Redesigning an antibody Fv against HypC/HupF

The target was the hydrogenase assembly chaperone HypC/HupF from Sutterellaceae: MCLAIPARITRVADDGRTAEADIGGIEKSIDVSLIDDPKPDDWVIVHVGFALNRISPEEAAETLKLINAEGGLS

The starting Fv, numbered sequentially along its heavy (H:) and light (L:) chains, was: VH: EVQLQQSGAELVKPGASVKLSCTASGFSITNNFMHWVKQRPEKGLEWIGRIYPYVNLLKYDPKFQDKATITADTSSNTAYLQLSSLTSEDTAVYYCAGGEPLAMNYWGQGTTLTVSS VL: DIQMTQSPASLSASVGETVTITCRASGNIRYRLAWYQQKQGKSPQLLVYNADTLADGVPSRFSGSGSGTQYSLKINSLQPEDFGSYYCQHVSADSGTFGGGTKLEIK

Folding the sequences together gives this model.
Amino acid sequence: MCLAIPARITRVADDGRTAEADIGGIEKSIDVSLIDDPKPDDWVIVHVGFALNRISPEEAAETLKLINAEGGLS
Amino acid sequence: EVQLQQSGAELVKPGASVKLSCTASGFSITNNFMHWVKQRPEKGLEWIGRIYPYVNLLKYDPKFQDKATITADTSSNTAYLQLSSLTSEDTAVYYCAGGEPLAMNYWGQGTTLTVSS
Amino acid sequence: DIQMTQSPASLSASVGETVTITCRASGNIRYRLAWYQQKQGKSPQLLVYNADTLADGVPSRFSGSGSGTQYSLKINSLQPEDFGSYYCQHVSADSGTFGGGTKLEIK
């Protein structure tokens, strides 16, 4: 199953195109080229390696709750 | 081969609504942005909005927020644009487009909408 | 909202000339820009994305450049098939705003 997963940006590269993000407790590199002015602590929805949109911390928590109820992140 | 096939030309009266369709073949719309674009000769290209169907993630240009409704049916691989309260200003060619997150790679052939009083 | 100002609105040139079309954003869009070509009676086609990356199959005589608020499309050695309209677009999760377009006509 290909999931759209909440991620918290931890660091943005100098070119503003890539970022490190915390995805389910694991830090991974993601593409943030669609996100205007990405910053550390922004929450985003990530699908197939791309940040698709910025989301609120509340939306992120709700989505993670649903994902964990469906069998968790792998 | 990727193809976006749009519904046929529409001739409608002011005040009515219309729903235009865009069916993809050669890729799934579920995991791709699908965009709608309006073109009048004197106005150029105007972005209406887009949808990411997998999570129903919608965004509209503010000018179209009260005019347009974008939906998708992933089972038929079809995106839709509904336009309400039509006026002569809505007479245009409407394109669907989609593909890669960073750009609009694939374009439909366009649907001509004529709103005639 | 970010507005895109494209210039010139129209341009006349001869085959073999080099032309440049510019697009200015009302705020820093940090390379989030695409260029499209539209020939008369046809759908638009992607030329450039990420400001400077050529789309697959686009001839190398096309190039994009720029940063911040100022971006350009350059067409070297114009060919007969290059005449038509050109559009820039700010592409992000929150925006898809197009510039006003440039009609490139044969002189």

All structures and binding effects here were computed, not measured, and may be mistaken.

The first design combined H:R50->L and L:R32->S, and predicted affinity was essentially unchanged. H:R50 had hydrogen-bonded to target N53, and L:R32 to the target backbone at G16, V32, S33 and I35. Neither replacement kept those bonds, but L:R30 picked up the G16 and I35 backbone, perhaps compensating. The starting Fv remained the parent sequence.

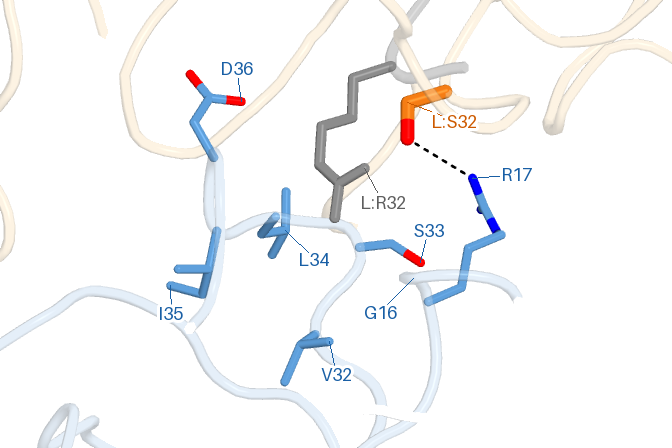
L:R32->S beside target G16, R17 and V32 to D36, with the old side chain gray, the new one orange and target residues blue. The close-ups each come from a single predicted structure, whose polar contacts are dashed; the discussion ignores those that don't recur across predictions.

H:F33->W with L:R32->Y was predicted to weaken binding greatly. H:F33 had rested against target L34 and L52, and L:R32 had reached into a backbone loop. Bulkier rings may have crowded either site, though no reliable complex emerged to show it.

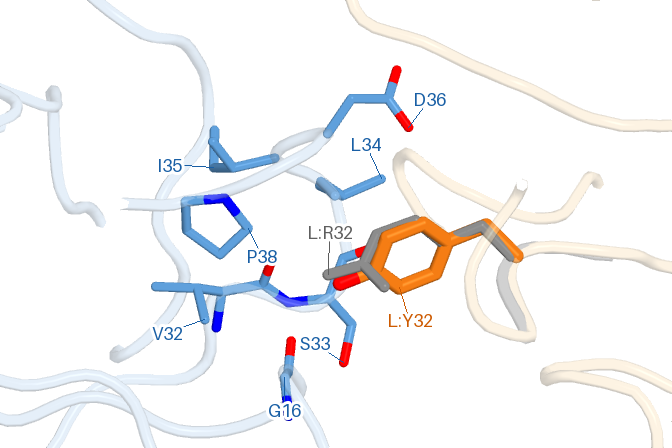
L:R32->Y overlaid on the parent pose, near target G16 and V32 to D36.

Predicted affinity was much lower with H:Y52->W and H:V55->F. In CDR-H2, H:Y52 had hydrogen-bonded to target H47 and lain against L52, while H:V55 only grazed A4. Enlarging both neighbors may have overfilled the space, but the new placement was uncertain.

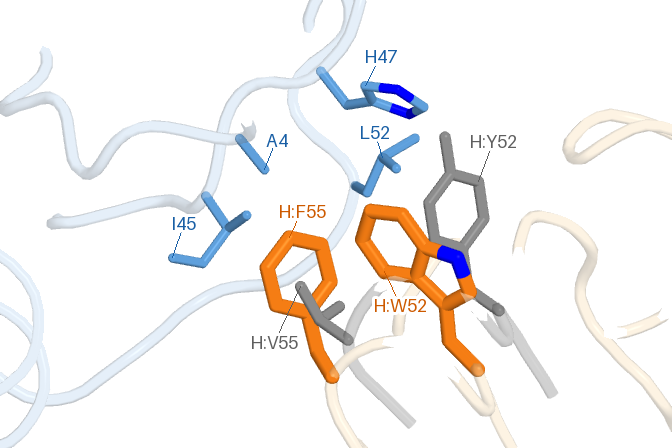
H:Y52->W and H:V55->F with target A4, I45, H47 and L52.

Pairing H:R50->L with H:Y52->R was predicted to destabilize the complex severely, leaving no trustworthy model. The leucine had been tolerated in the first design, so suspicion fell on the arginine, which put a charge where a ring had covered target L52.

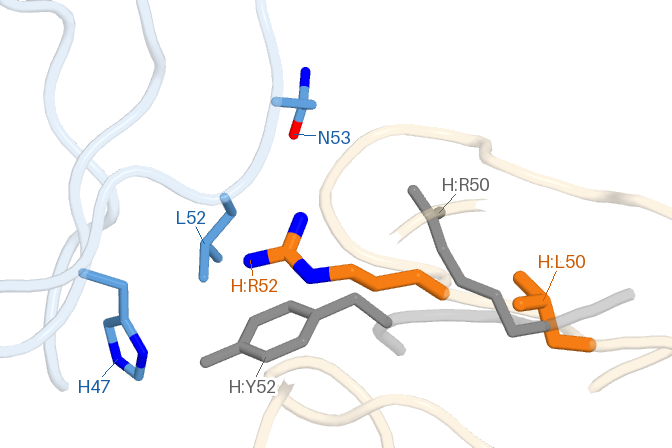
H:Y52->R and H:R50->L with target H47, L52 and N53.

H:R50->Y, H:Y54->K and H:P101->I together gave much lower predicted affinity. H:Y54 had lain on target L3, A4 and H47 and hydrogen-bonded to the C2 backbone, while H:P101 had met L34 and F50. Losing a flat ring or a loop-stiffening proline could have hurt, as could a ring at H:50, but no dependable structure separated these possibilities.

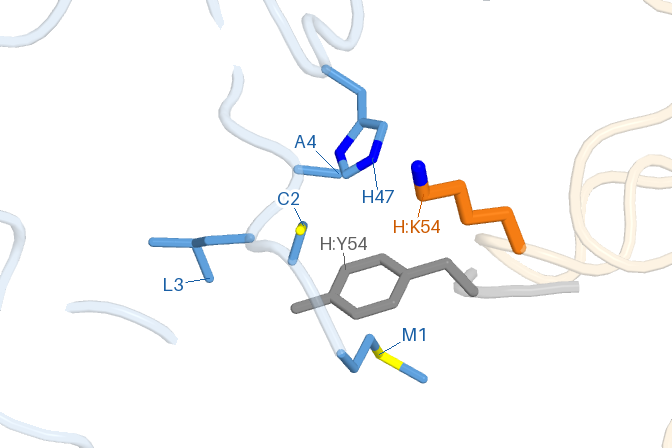
H:Y54->K near target M1 to A4 and H47.

A design with H:F33->L and H:Y54->L was also predicted to weaken binding sharply. Leucine kept both sites hydrophobic, but lacked the hydroxyl and broad face that H:Y54 had offered the target's N-terminus. Its own contacts could not be established.

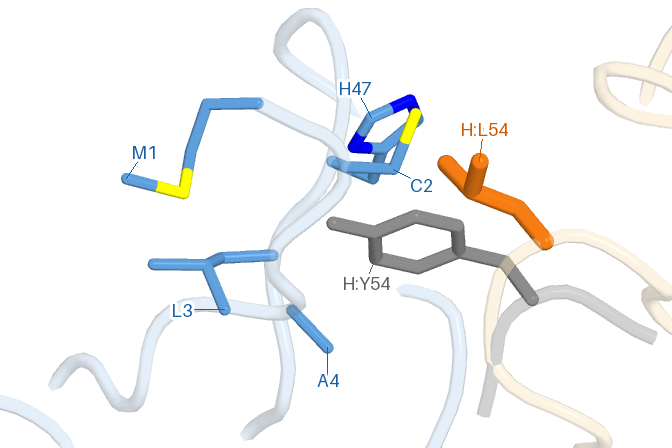
H:Y54->L near target M1 to A4 and H47.

With H:P101->V and L:R32->N, predicted affinity was lower and the docking uncertain. Asparagine was probably too short for the arginine's backbone bonds, yet serine had been tolerated there. That hinted at a cost from replacing the CDR-H3 proline beside target L34 and F50.

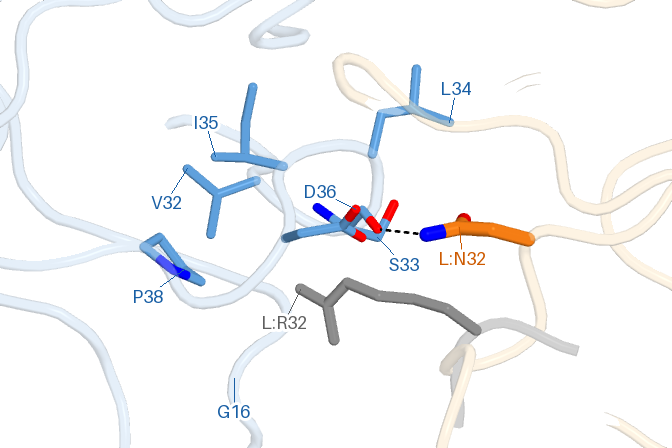
L:R32->N near target G16, V32 to D36 and P38.

H:R50->Q plus L:S92->W was predicted to destabilize the complex greatly, and no firm binding mode was found. The original residues had hydrogen-bonded to target N53 and D36, respectively. Glutamine remained polar, but tryptophan put a large ring where a small hydroxyl had met a carboxylate, a plausible misfit.

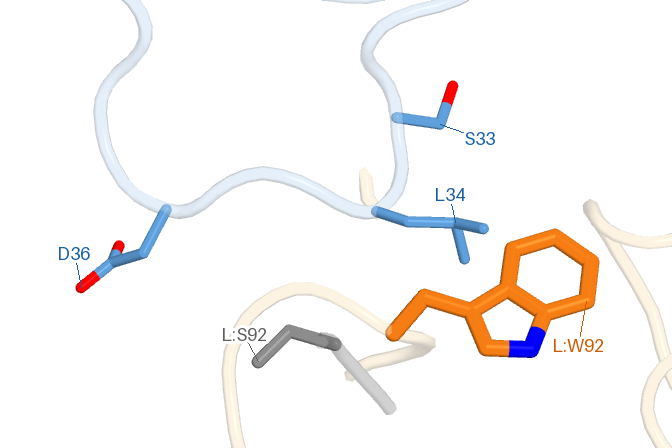
L:S92->W beside target S33, L34 and D36.

The CDR-H1 substitutions H:N31->D and H:F33->Y lowered predicted affinity. The first added a charge beside target H47, and the second a hydroxyl to the ring touching L34 and L52. With no reliable new contacts, the cause stayed unclear.

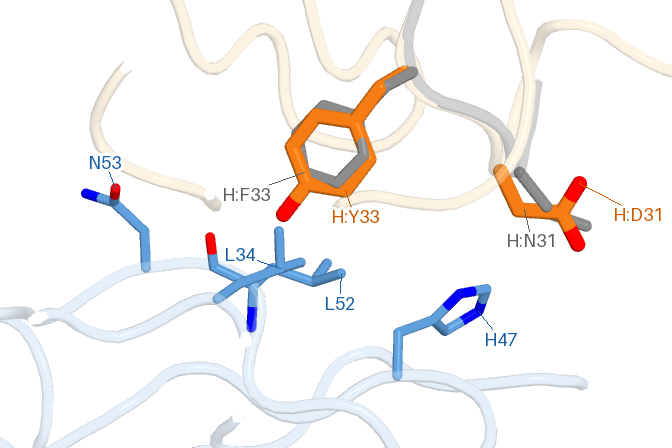
H:F33->Y and H:N31->D overlaid on the parent pose, with target L34, H47, L52 and N53.

Combining H:L57->T with L:R32->Y was predicted to weaken binding greatly. Threonine offered less surface than the leucine that had leaned on target L52 and N53. Both designs carrying L:Y32 had now lost a credible docking, suggesting that a ring fitted that loop poorly, though it was never tried alone.

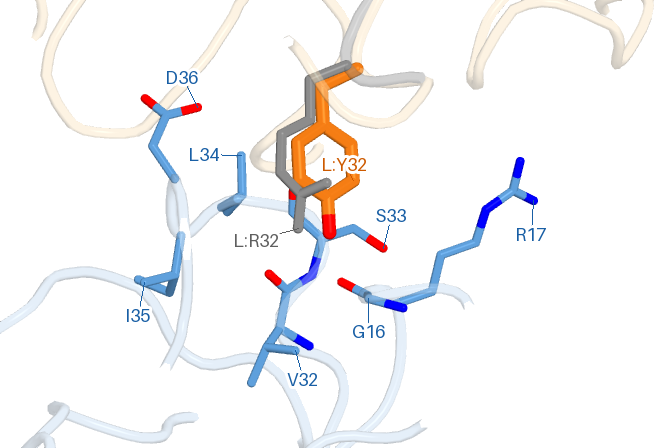
L:R32->Y overlaid on the parent pose, near target G16, R17 and V32 to D36.

Predicted affinity was far lower for H:F33->I, H:L57->M and H:L102->N. All three altered hydrophobic contacts, and the resulting structure was uncertain. H:L102 had nestled against target S33, L34 and F50, a mostly nonpolar patch where an amide may have found few partners.

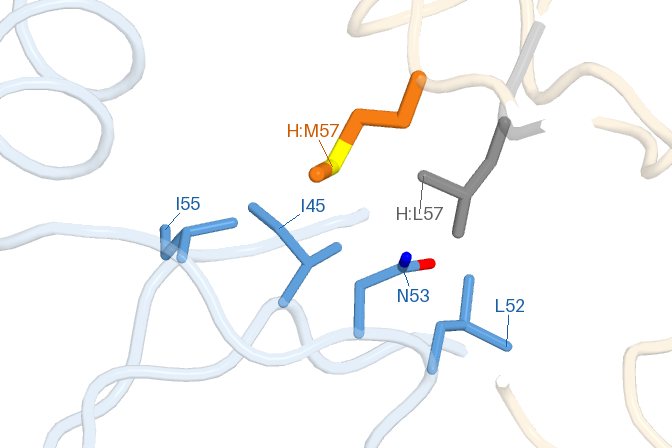
H:L57->M with target I45, L52, N53 and I55.

H:N31->P, H:F33->Y and L:Y31->F were together predicted to destabilize the complex. Proline constrained the loop beside target H47, phenylalanine removed a hydroxyl near R17, and H:Y33 returned over L34 and L52. The model was too uncertain to assign the loss.

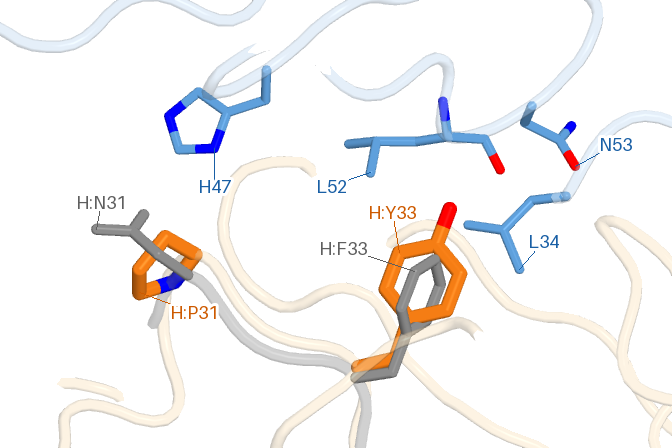
H:F33->Y and H:N31->P overlaid on the parent pose, with target L34, H47, L52 and N53.

L:R30->Y with L:S92->W gave much lower predicted affinity and no convincing complex. L:R30 had hydrogen-bonded to the target D14 backbone and lain along D15 and G16, an acidic stretch that should suit a positive charge. Tryptophan had also again replaced the serine facing D36, so either change could have mattered.

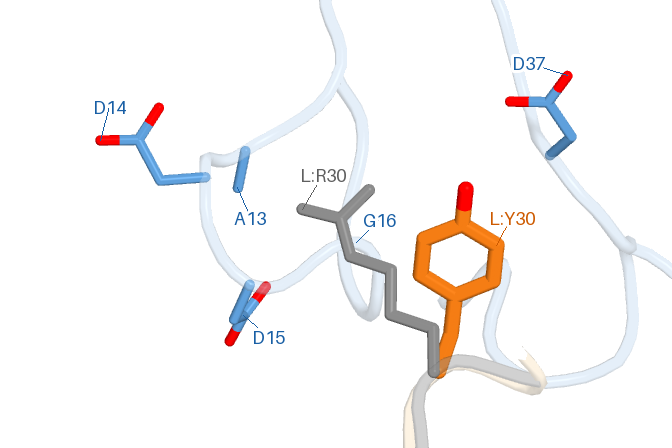
L:R30->Y overlaid on the parent pose, near target A13 to G16 and D37.

H:R50->K and L:A93->S were predicted to strengthen binding. The new lysine made no lasting contact, but H:K59 took over hydrogen bonding to target N53. L:S93 kept the backbone-to-backbone bond with target L34 while losing the alanine's packing on L34 and N53. These contacts did not clearly explain the gain. This design became the parent sequence.

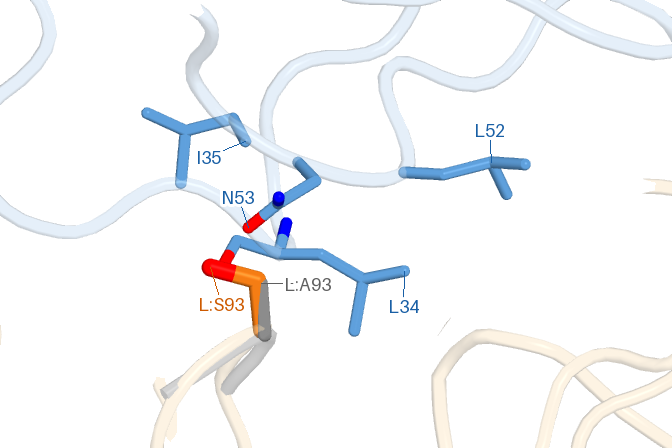
L:A93->S with target L34, I35, L52 and N53.

On that background, H:Y52->D and H:P101->L were predicted to weaken binding severely. Aspartate put a charge where tyrosine had covered target H47 and L52, and leucine replaced the proline against F50. The new arrangement was unresolved, but every replacement tried at either position had accompanied a loss.

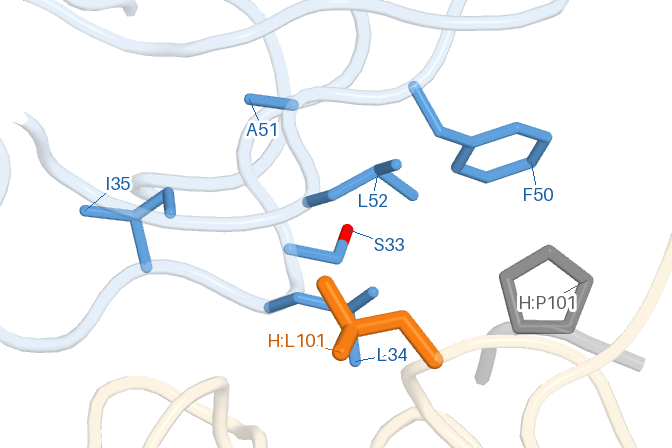
H:P101->L overlaid on the parent pose, near target S33 to I35 and F50 to L52.

L:Y31->E with L:S92->T was predicted to destabilize the complex greatly. Glutamate formed a salt bridge with target R17, which tyrosine had only brushed, but threonine lost the serine's hydrogen bond to D36. The Fv shifted, gaining some contacts around target L52 and N53 while losing others at H47 and L34. A new salt bridge evidently did not guarantee a better overall fit.

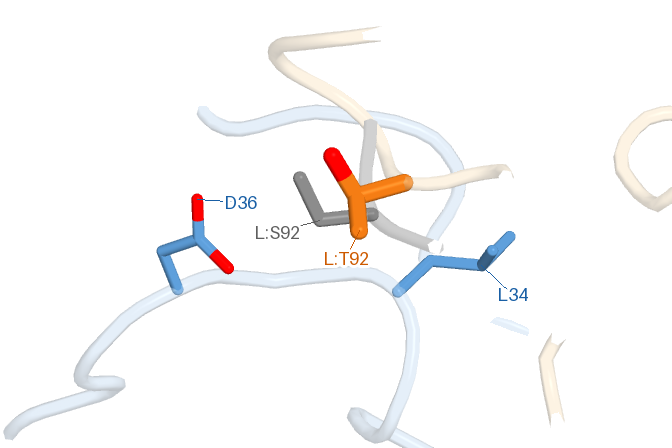
L:S92->T with target L34 and D36.

Predicted affinity was much higher with H:F33->N, H:V55->L and L:V91->I. Where phenylalanine had packed on target L34 and L52, asparagine hydrogen-bonded to the L52 backbone and to N53. A small amide seemed well matched to this strand. H:L55 reached target I45, which valine had not, while L:I91 stayed peripheral. H:K50 gained a bond to N53, and H:Y52 moved from H47 onto I45 and N53, although H:Y54 lost its C2 bond. No substitution was isolated, and all three entered the parent sequence.

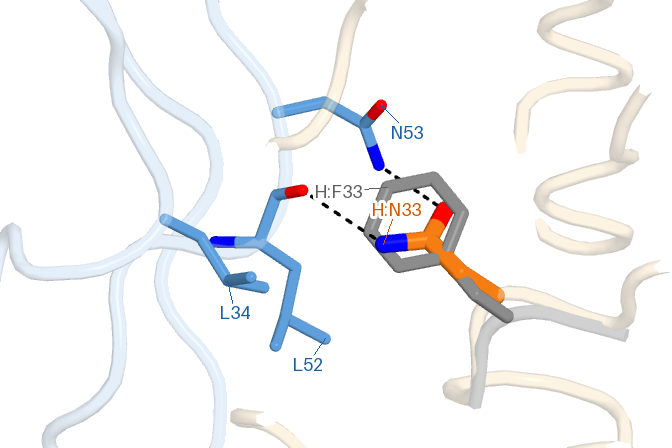
H:F33->N with target L34, L52 and N53, the previous binder overlaid on the new pose.

L:I91->A and L:S95->H were predicted to stabilize the complex further, and both were kept. Alanine gave up only a glancing touch on target L34. Histidine hydrogen-bonded to D36, where serine had made no lasting contact, and L:S93 added another bond to the L34 backbone. The added polar contacts plausibly accounted for the gain.

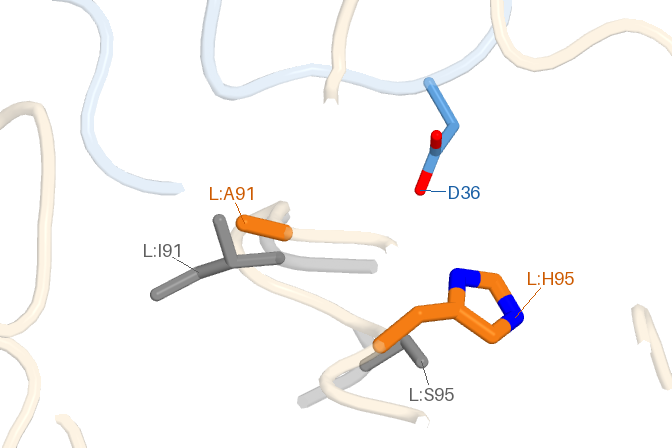
L:S95->H and L:I91->A with target D36.

The best design carried H:F33->N, H:R50->K, H:V55->L, L:V91->A, L:A93->S and L:S95->H. It had a confidently modelled interface and much higher predicted affinity than the starting Fv.

Its sequence was: VH: EVQLQQSGAELVKPGASVKLSCTASGFSITNNNMHWVKQRPEKGLEWIGKIYPYLNLLKYDPKFQDKATITADTSSNTAYLQLSSLTSEDTAVYYCAGGEPLAMNYWGQGTTLTVSS VL: DIQMTQSPASLSASVGETVTITCRASGNIRYRLAWYQQKQGKSPQLLVYNADTLADGVPSRFSGSGSGTQYSLKINSLQPEDFGSYYCQHASSDHGTFGGGTKLEIK

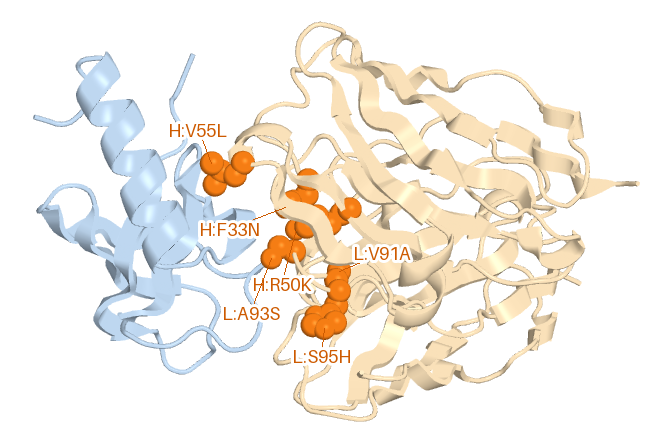
The final complex, with the target pale blue, the binder pale orange and side chains that differ from the start as orange spheres.

The predictions favored hydrogen-bonding partners at two target sites. N53 and the L52 backbone were served by a small amide at H:33, with lysine at H:50 also reaching N53. D36 was met by L:H90, L:S92 and L:H95, while L:S93 held the L34 backbone. Nearby nonpolar surfaces suited H:Y52 and H:L55 on target I45, H:Y54 on A4, and H:P101 and H:L102 on F50. At the edge, L:R30 and L:R32 bonded to target backbone, although L:R32 had once been exchanged without an overall predicted cost, and L:D52 paired with target R17.

The predictions disfavored designs with other hydrophobic or aromatic residues in place of H:F33, larger side chains at L:92, tyrosine at L:30 or L:32, or replacements of H:Y52, H:Y54 or H:P101. Because substitutions always came in groups, these preferences remained inferences about each position.